Q: How does a small protein grip a long helical surface where nonpolar side chains lie among charged ones? That is the problem posed by this site on a Gp27 family phage protein from Pseudomonas.

Target: MSGLSKLYTLPESVRVDLHRRYLEQQHLTINDHLRWVVEQGYAVSRSSLQRYLAANKEEMVAAKVDQEMTKQCKEATRLRCLELAAQYYRGNDQAELLSLAERFLGWIQSAEPSRALVA

Starting minibinder: MSEMEELIEHFHKEVILYLGILKAKIIAKLVRKDGESDRFKRRMFRDIARAIKRRTGMPVKPSFDGDIARIEVLIEFKGKTRREIYEFNIANN

In silico complex, binder last:
């Protein structure tokens, strides 16, 4: 009876696409997602799909956030280091400014994390 | 401690804060399905505020006013304190 067990047995590519659709498609309802799953060739109930999505939402969101952070973290950190360098740099030499920003980035990427700042 | 070392230690705190705020911005833009409560996003915001506080030692206070989430931070450097308030719209579109 449990359609929930069927959803965990879906091919990985179908599950990944379902998760992406659920997180990214603002206007789609549970019925829209159900229709799509049926179109992929799988029979599940609306309530089973709803329970599956609710049960897995935290993991799906965490994975999406980690993916977005990974994409943005290096560039965001570099931009912030440049902003901080520009805030304290008093010269007019662009190469010196970039060198200062790279020094800040190097210190942040070292093994001296926020732990030292808490102590 | 030299002035440069003191500045770099402070920069570590500022970058940790910045990355936490970036994560909060990403979470605020997540699509919430119709009929779902704001509890999930609010919990994630509280977790971010807690993580920033733990990692930097700075006072951090999350709060919510309708569809607006706020993270308030007190940033101290060389005896001077500034207050930063970051606001995020968590409403469905």
């Amino acid at each position: 009876m449990s359609g929930l067990s069927k959803l965990y047995t879906l091919p990985e590519s179908v599950r990944v696409d379902l998760h992406r659709r659920y997180l990214e498609q603002q206007h789609l309802t549970i019925n829209d997602h159900l229709r799509w799953v049926v179109e992929q060739g799988y029979a599940v109930s609306r309530s089973s799909l709803q329970r599956y999505l609710a049960a897995n939402k935290e993991e799906m969101v965490a994975a999406k956030v980690d993916q977005e952070m990974t994409k943005q973290c290096k560039e965001a950190t570099r931009l912030r280091c440049l902003e901080l360098a520009a805030q304290y740099y008093r010269g007019n030499d662009q190469a010196e400014l970039l060198s200062l920003a790279e020094r800040f980035l190097g210190w942040i990427q070292s093994a001296e994390p926020s732990r030292a700042l808490v102590a | 401690m030299s002035e440069m070392e003191e500045l770099i230690e402070h920069f570590h705190k500022e970058v940790i804060l910045y990355l936490g705020i970036l994560k909060a911005k990403i979470i605020a833009k997540l699509v919430r399905k119709d009929g779902e409560s704001d509890r999930f996003k609010r919990r994630m915001f509280r977790d971010i505020a807690r993580a920033i506080k733990r990692r930097t030692g700075m006072p951090v206070k999350p709060s919510f006013d309708g569809d607006i989430a706020r993270i308030e931070v007190l940033i101290e450097f060389k005896g001077k304190t500034r207050r930063e308030i970051y606001e995020f719209n968590i409403a469905n579109n």

A: It has to cover nonpolar surface without stranding charges away from water. This binder relies mostly on its first helix. Every structure and outcome here is a prediction, with no experimental data behind it. Each design makes replacements in the template, meaning the best binder so far.

Q: In that first helix, I8 rests against target F104. Were the binder to carry I8L, how would it fare?

A: Likely far better, and this becomes the template. L8 keeps F104 and also reaches target W107, while some contacts farther along the helix shift. Leucine branches farther from the backbone than isoleucine, which may suit both the helix and these two rings.

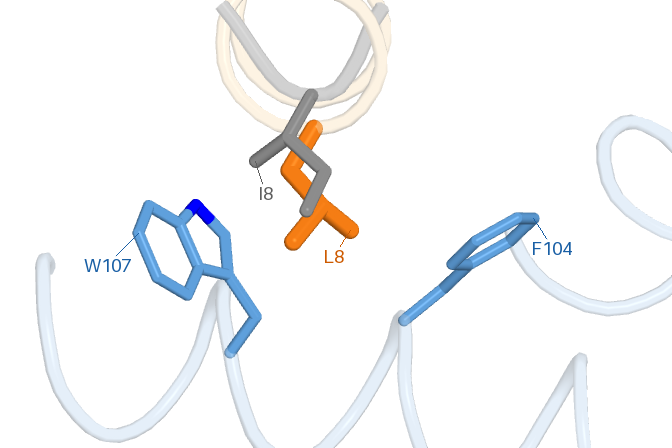
I8L is shown beside target F104 and W107, with the old side chain gray, the new one orange and target residues blue. Throughout, dashed lines are the polar contacts of just the one model drawn; some don't hold up in repeat predictions, and the text doesn't count them.

Q: Binder L7 touches target Y88, and L22, midway along the helix, touches target M69. Does a design with L7F and L22K hold on as well as before?

A: No, it is predicted to hold far less well. F7 still meets Y88, and K22 lies against target M69 and A76. A charge in that nonpolar patch is a plausible cause, though this pair alone cannot assign blame.

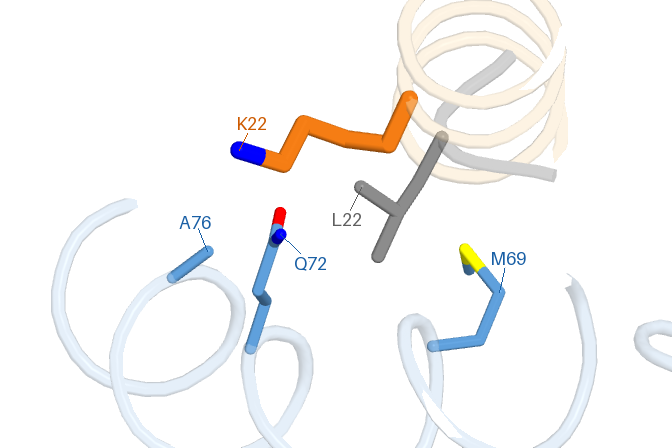
L22K is shown with target M69, Q72 and A76.

Q: Does L22Y, replacing the same leucine against target M69, weaken or strengthen binding?

A: It weakens predicted binding. Y22 touches target M69, Q72 and A76 and hydrogen-bonds to Q72, but binder L19 loses target C73. The larger ring may disturb its neighbours' fit despite its own added contacts.

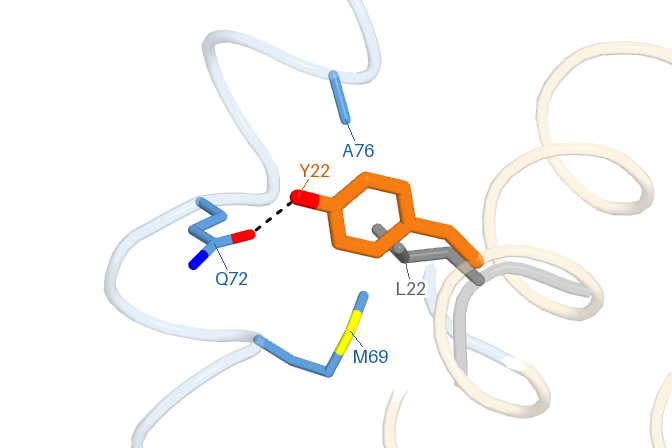
L22Y appears beside target M69, Q72 and A76.

Q: Farther along, I26 nestles among target V65, E68 and M69, and binder K33 touches target Q26. How would I26Y with K33E fare?

A: Likely worse than the template. Y26 loses M69, E33 only grazes Q26, and binder L19, L22 and M44 each lose a contact. The ring may crowd the interface, but the charge reversal could also contribute.

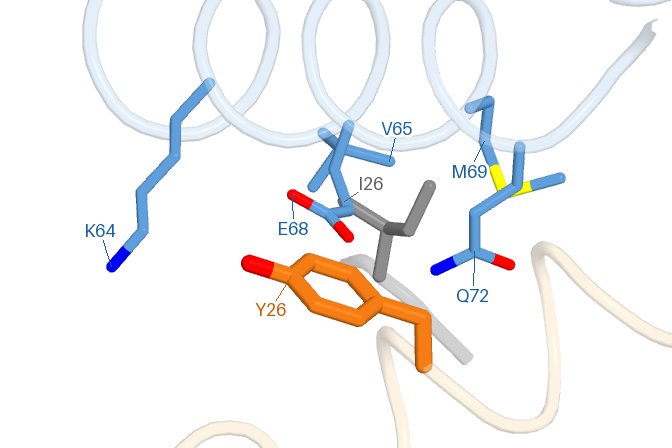
I26Y is shown among target V65, E68 and M69.

Q: Suppose I26Y comes instead with K53E, at a second-helix position with no lasting target contact. Does that hold on as well as the template?

A: No, it is expected to hold less well. Y26 keeps all of isoleucine's partners, yet binder L22 again loses target M69, and binder M44 loses target V61. Tyrosine's bulk is the shared suspect, although neither design isolates it.

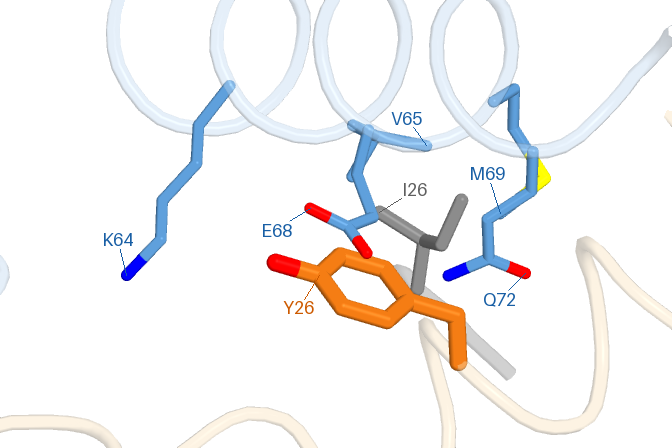
I26Y appears with target K64, V65, E68, M69 and Q72.

Q: Binder V15 contacts target R80 and I108. Binder L30 lies against target V61 and K64, with a backbone hydrogen bond to Q26. Do V15D and L30E weaken or strengthen binding?

A: They greatly weaken it in the prediction, and no reliable bound arrangement emerges. Contacts therefore cannot explain the loss, but burying acids where nonpolar side chains sat would plausibly be costly.

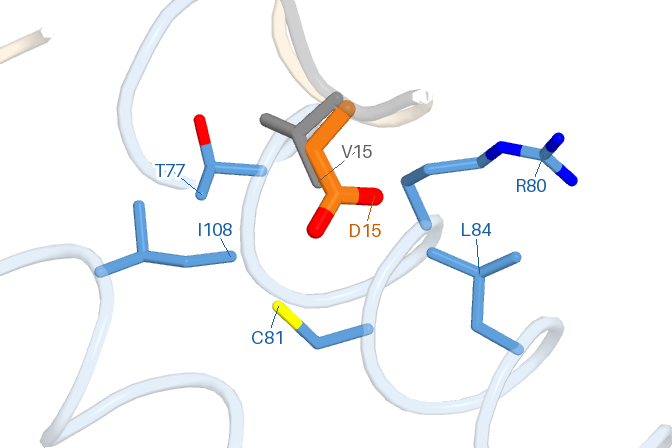
V15D is laid onto the earlier design's pose, near target R80, L84 and I108.

Q: Were L22D alone to replace the leucine touching target M69, how would the binder fare?

A: Likely far worse, and its placement on the target is uncertain. Aspartate is short, charged and a poor helix former, so it probably cannot stand in for leucine against methionine.

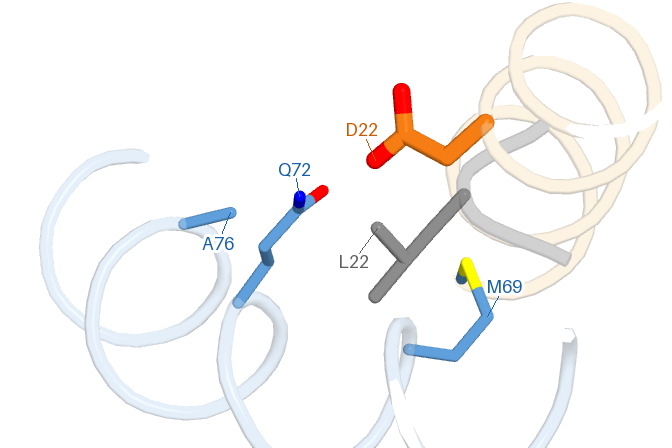
L22D is shown near target M69, Q72 and A76.

Q: With only L22K at that M69 contact, does the binder hold on as well as before?

A: No, its predicted hold is far weaker, again without a dependable arrangement. Lysine thus does harm without L7F. With both charges and tyrosine faring poorly, position 22 seems to need a moderately sized nonpolar side chain.

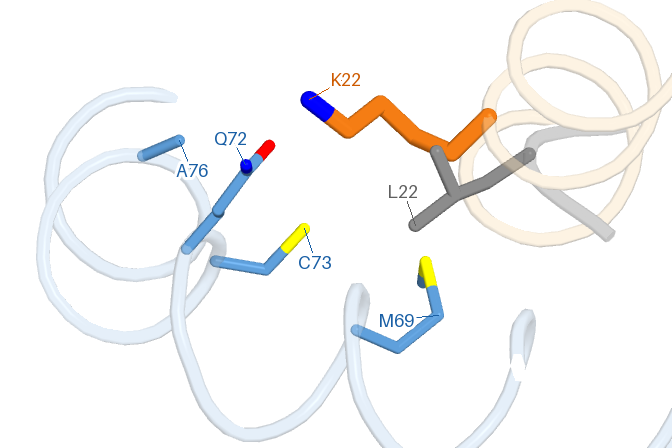
L22K is shown near target M69, Q72, C73 and A76.

Q: On the second helix, R43 forms a salt bridge with target E58. Does R43E weaken or strengthen binding?

A: Neither; predicted binding is about steady, and the template stays. E43 has no lasting target contact, while binder V31 picks up target Q26. The bridge probably contributes little, as is common where water competes for the charges.

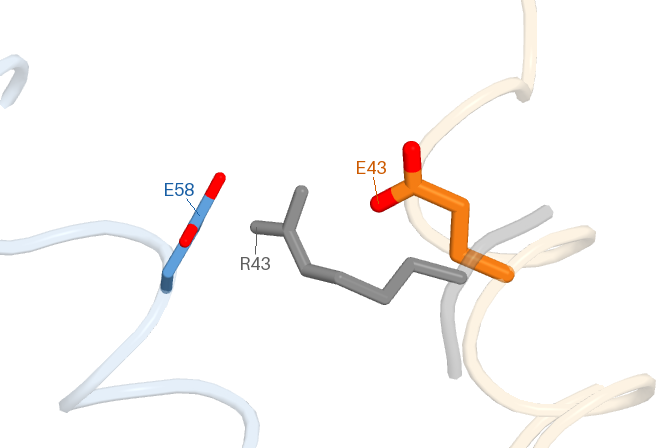
R43E is shown with target E58.

Q: Binder M4 only brushes target R103, while L30 meets target Q26, V61 and K64. How would M4F with L30E fare?

A: Likely on par with the template, so neither is kept. F4 settles against target L100 and R103. E30 forms a salt bridge with K64 but sits near the like charge of target E68, so gains and costs may cancel. Tolerance of L30E here points to V15D as the likelier problem in the earlier pair.

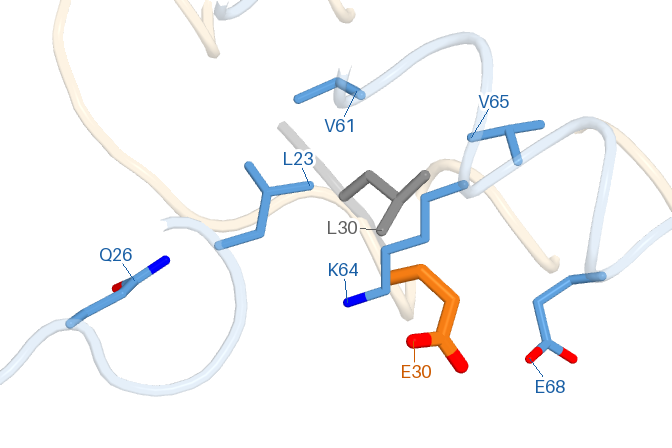
L30E appears among target Q26, V61, K64 and E68.

Q: Binder F11 touches target L84, Y88 and F104, and D34, at the first helix's end, forms a salt bridge with target K57. With F11V and D34N, does the binder hold on as well?

A: Yes, and it is predicted to hold better, so both enter the template. V11 keeps L84 and F104 but gives up Y88. N34 hydrogen-bonds to target Q26, makes a backbone hydrogen bond with K57, and rests against K57 and V61. The neutral amide may fit this spot better than the acid, but the two replacements' effects cannot be separated.

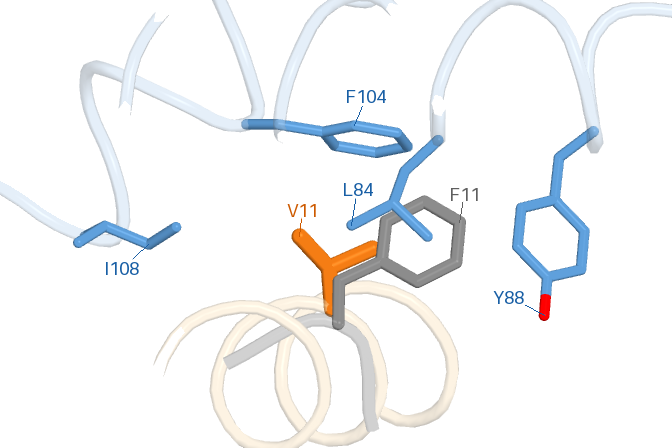
F11V is shown with target L84, Y88, F104 and I108.

Q: Binder L19 contacts target C73 and L117, and F77, on a binder strand, contacts target Y88. Do L19Q and F77I weaken or strengthen binding?

A: Neither, by the prediction, and the template stands. Q19 keeps C73, loses L117 and hydrogen-bonds to target T77, while binder I77 still meets Y88. The new bond may compensate for lost nonpolar contact.

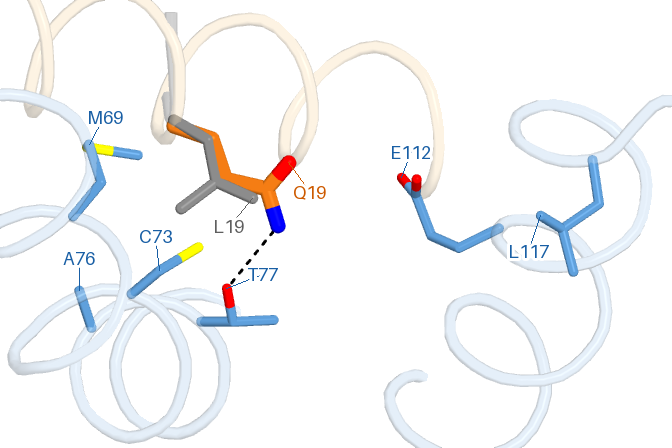
L19Q appears beside target C73, T77 and L117.

Q: Binder Y18 lies on target A76 and R80. In the binder's loop, E36 touches target K57 and V61, close to the like charge of E58. How would Y18F with E36T fare?

A: Likely better, and both are carried forward. F18 keeps the same partners. T36 rests against target E58, which now hydrogen-bonds with binder S37 and loses its bridge to binder R43. Relief of repulsion between the acids is a reasonable explanation, though Y18F may contribute.

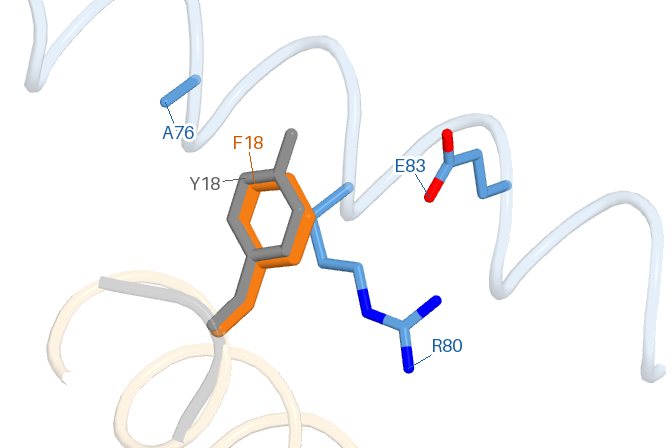
Y18F is shown with target A76, R80 and E83.

Q: Binder L8 touches target F104 and W107, with a backbone hydrogen bond to the latter, and binder H12 touches target I108. Does a design with L8A and H12E hold on as well?

A: Yes, about as well in the prediction, so the template is unchanged. A8 retains only its packing against W107, a ring that binder M4, L7 and V11 now also reach. E12 keeps I108 and adds a salt bridge to target R115. These gains may offset the smaller side chain at position 8.

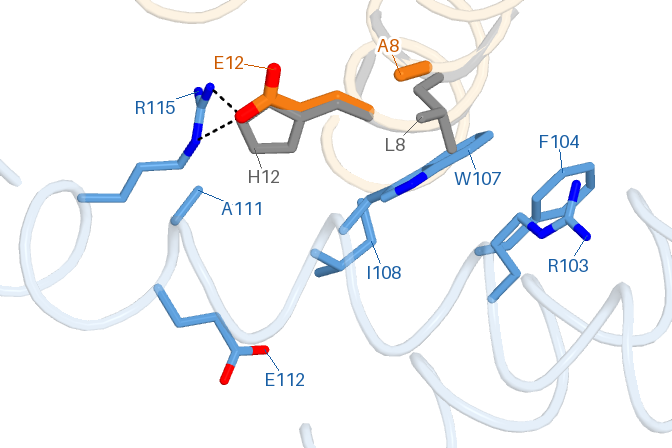
H12E and L8A are shown with target F104, W107, I108 and R115.

Q: Take that same L8, along with I26 against target V65, E68 and M69. Do L8V and I26W weaken or strengthen binding?

A: Neither; computed binding stays about level, and neither is adopted. V8 touches both target F104 and W107. W26 leaves V65 and M69, lying against E68 and hydrogen-bonding to target Q72. A large ring can evidently be accommodated, perhaps by finding other partners, so size alone does not explain the I26Y designs.

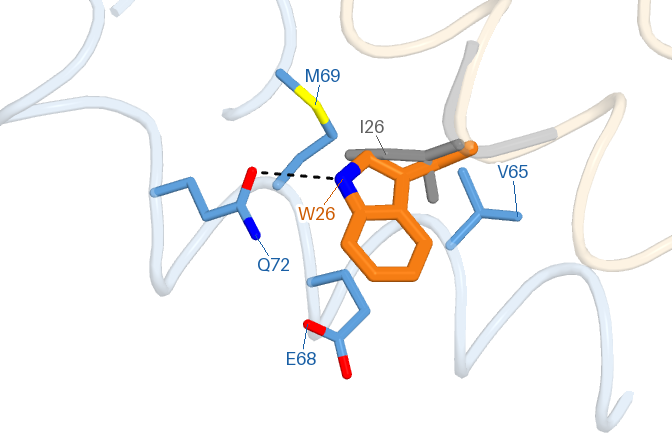
I26W appears among target V65, E68, M69 and Q72.

Q: Binder F18 sits on target A76 and R80, and M44, in the second helix, touches target A62. How would F18Y with M44I fare?

A: Likely on par with the template, which stays. Y18 has the same partners, and I44 makes no persistent contact. Either ring seems acceptable at position 18, which hints that E36T mattered more in the earlier gain, though M44I clouds the comparison.

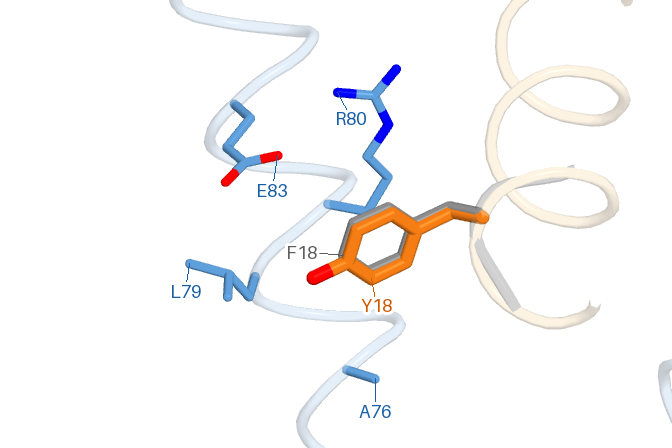
F18Y is shown with target A76, L79, R80 and E83.

Q: Binder E14 forms a salt bridge with target R80 and touches L84, while binder L19 meets target C73, L117 and V118. With E14M and L19M, does the binder hold on as well?

A: Yes, it is expected to hold about as well, and neither is kept. M14 retains L84 without the bridge, and M19 touches target C73 and A76. Binder R82 also no longer sits near the like charge of target R80, which may help balance the loss.

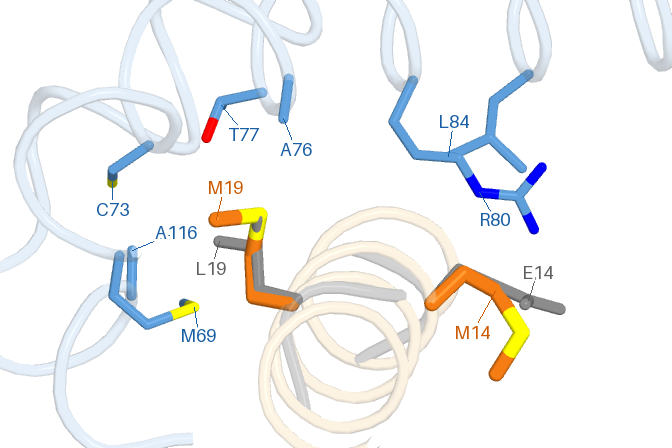
L19M and E14M are shown with target C73, A76, R80 and L84.

Q: Which design comes out best overall?

A: The one carrying I8L, F11V, Y18F, D34N and E36T. It is predicted to bind far better than the starting binder, and its interface is modelled with confidence.

Its sequence: MSEMEELLEHVHKEVILFLGILKAKIIAKLVRKNGTSDRFKRRMFRDIARAIKRRTGMPVKPSFDGDIARIEVLIEFKGKTRREIYEFNIANN

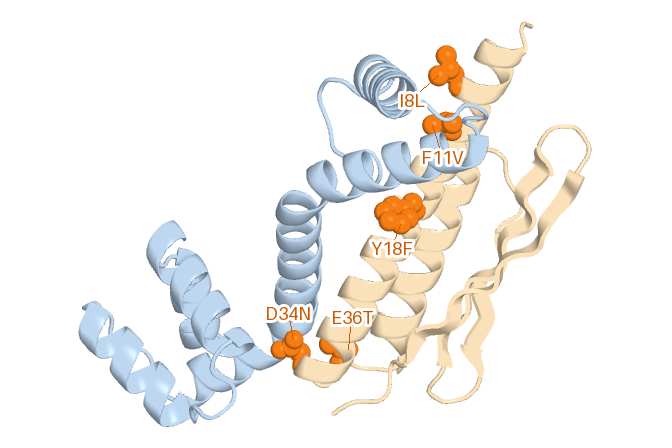
The whole complex is shown with the target pale blue, the binder pale orange and side chains that differ from the start as orange spheres.

Q: What does this target want from a binder?

A: The predictions favor a largely nonpolar face along the first helix. The clearest preferences are leucine at 8, against target F104 and W107, and leucine at 22, against target M69. Between them, valines serve at 11 and 15, and either phenylalanine or tyrosine at 18 covers target A76 and R80. Isoleucine suits 26, with tryptophan tolerated in one pairing.

Near target K57 and E58, the predictions lean toward neutral polar side chains at binder 34 and 36, though each arrives with another replacement. The salt bridges from binder 14 and 43 appear dispensable. What they disfavor is a charge or tyrosine at 22 and, less certainly, aspartate at 15 and tyrosine at 26.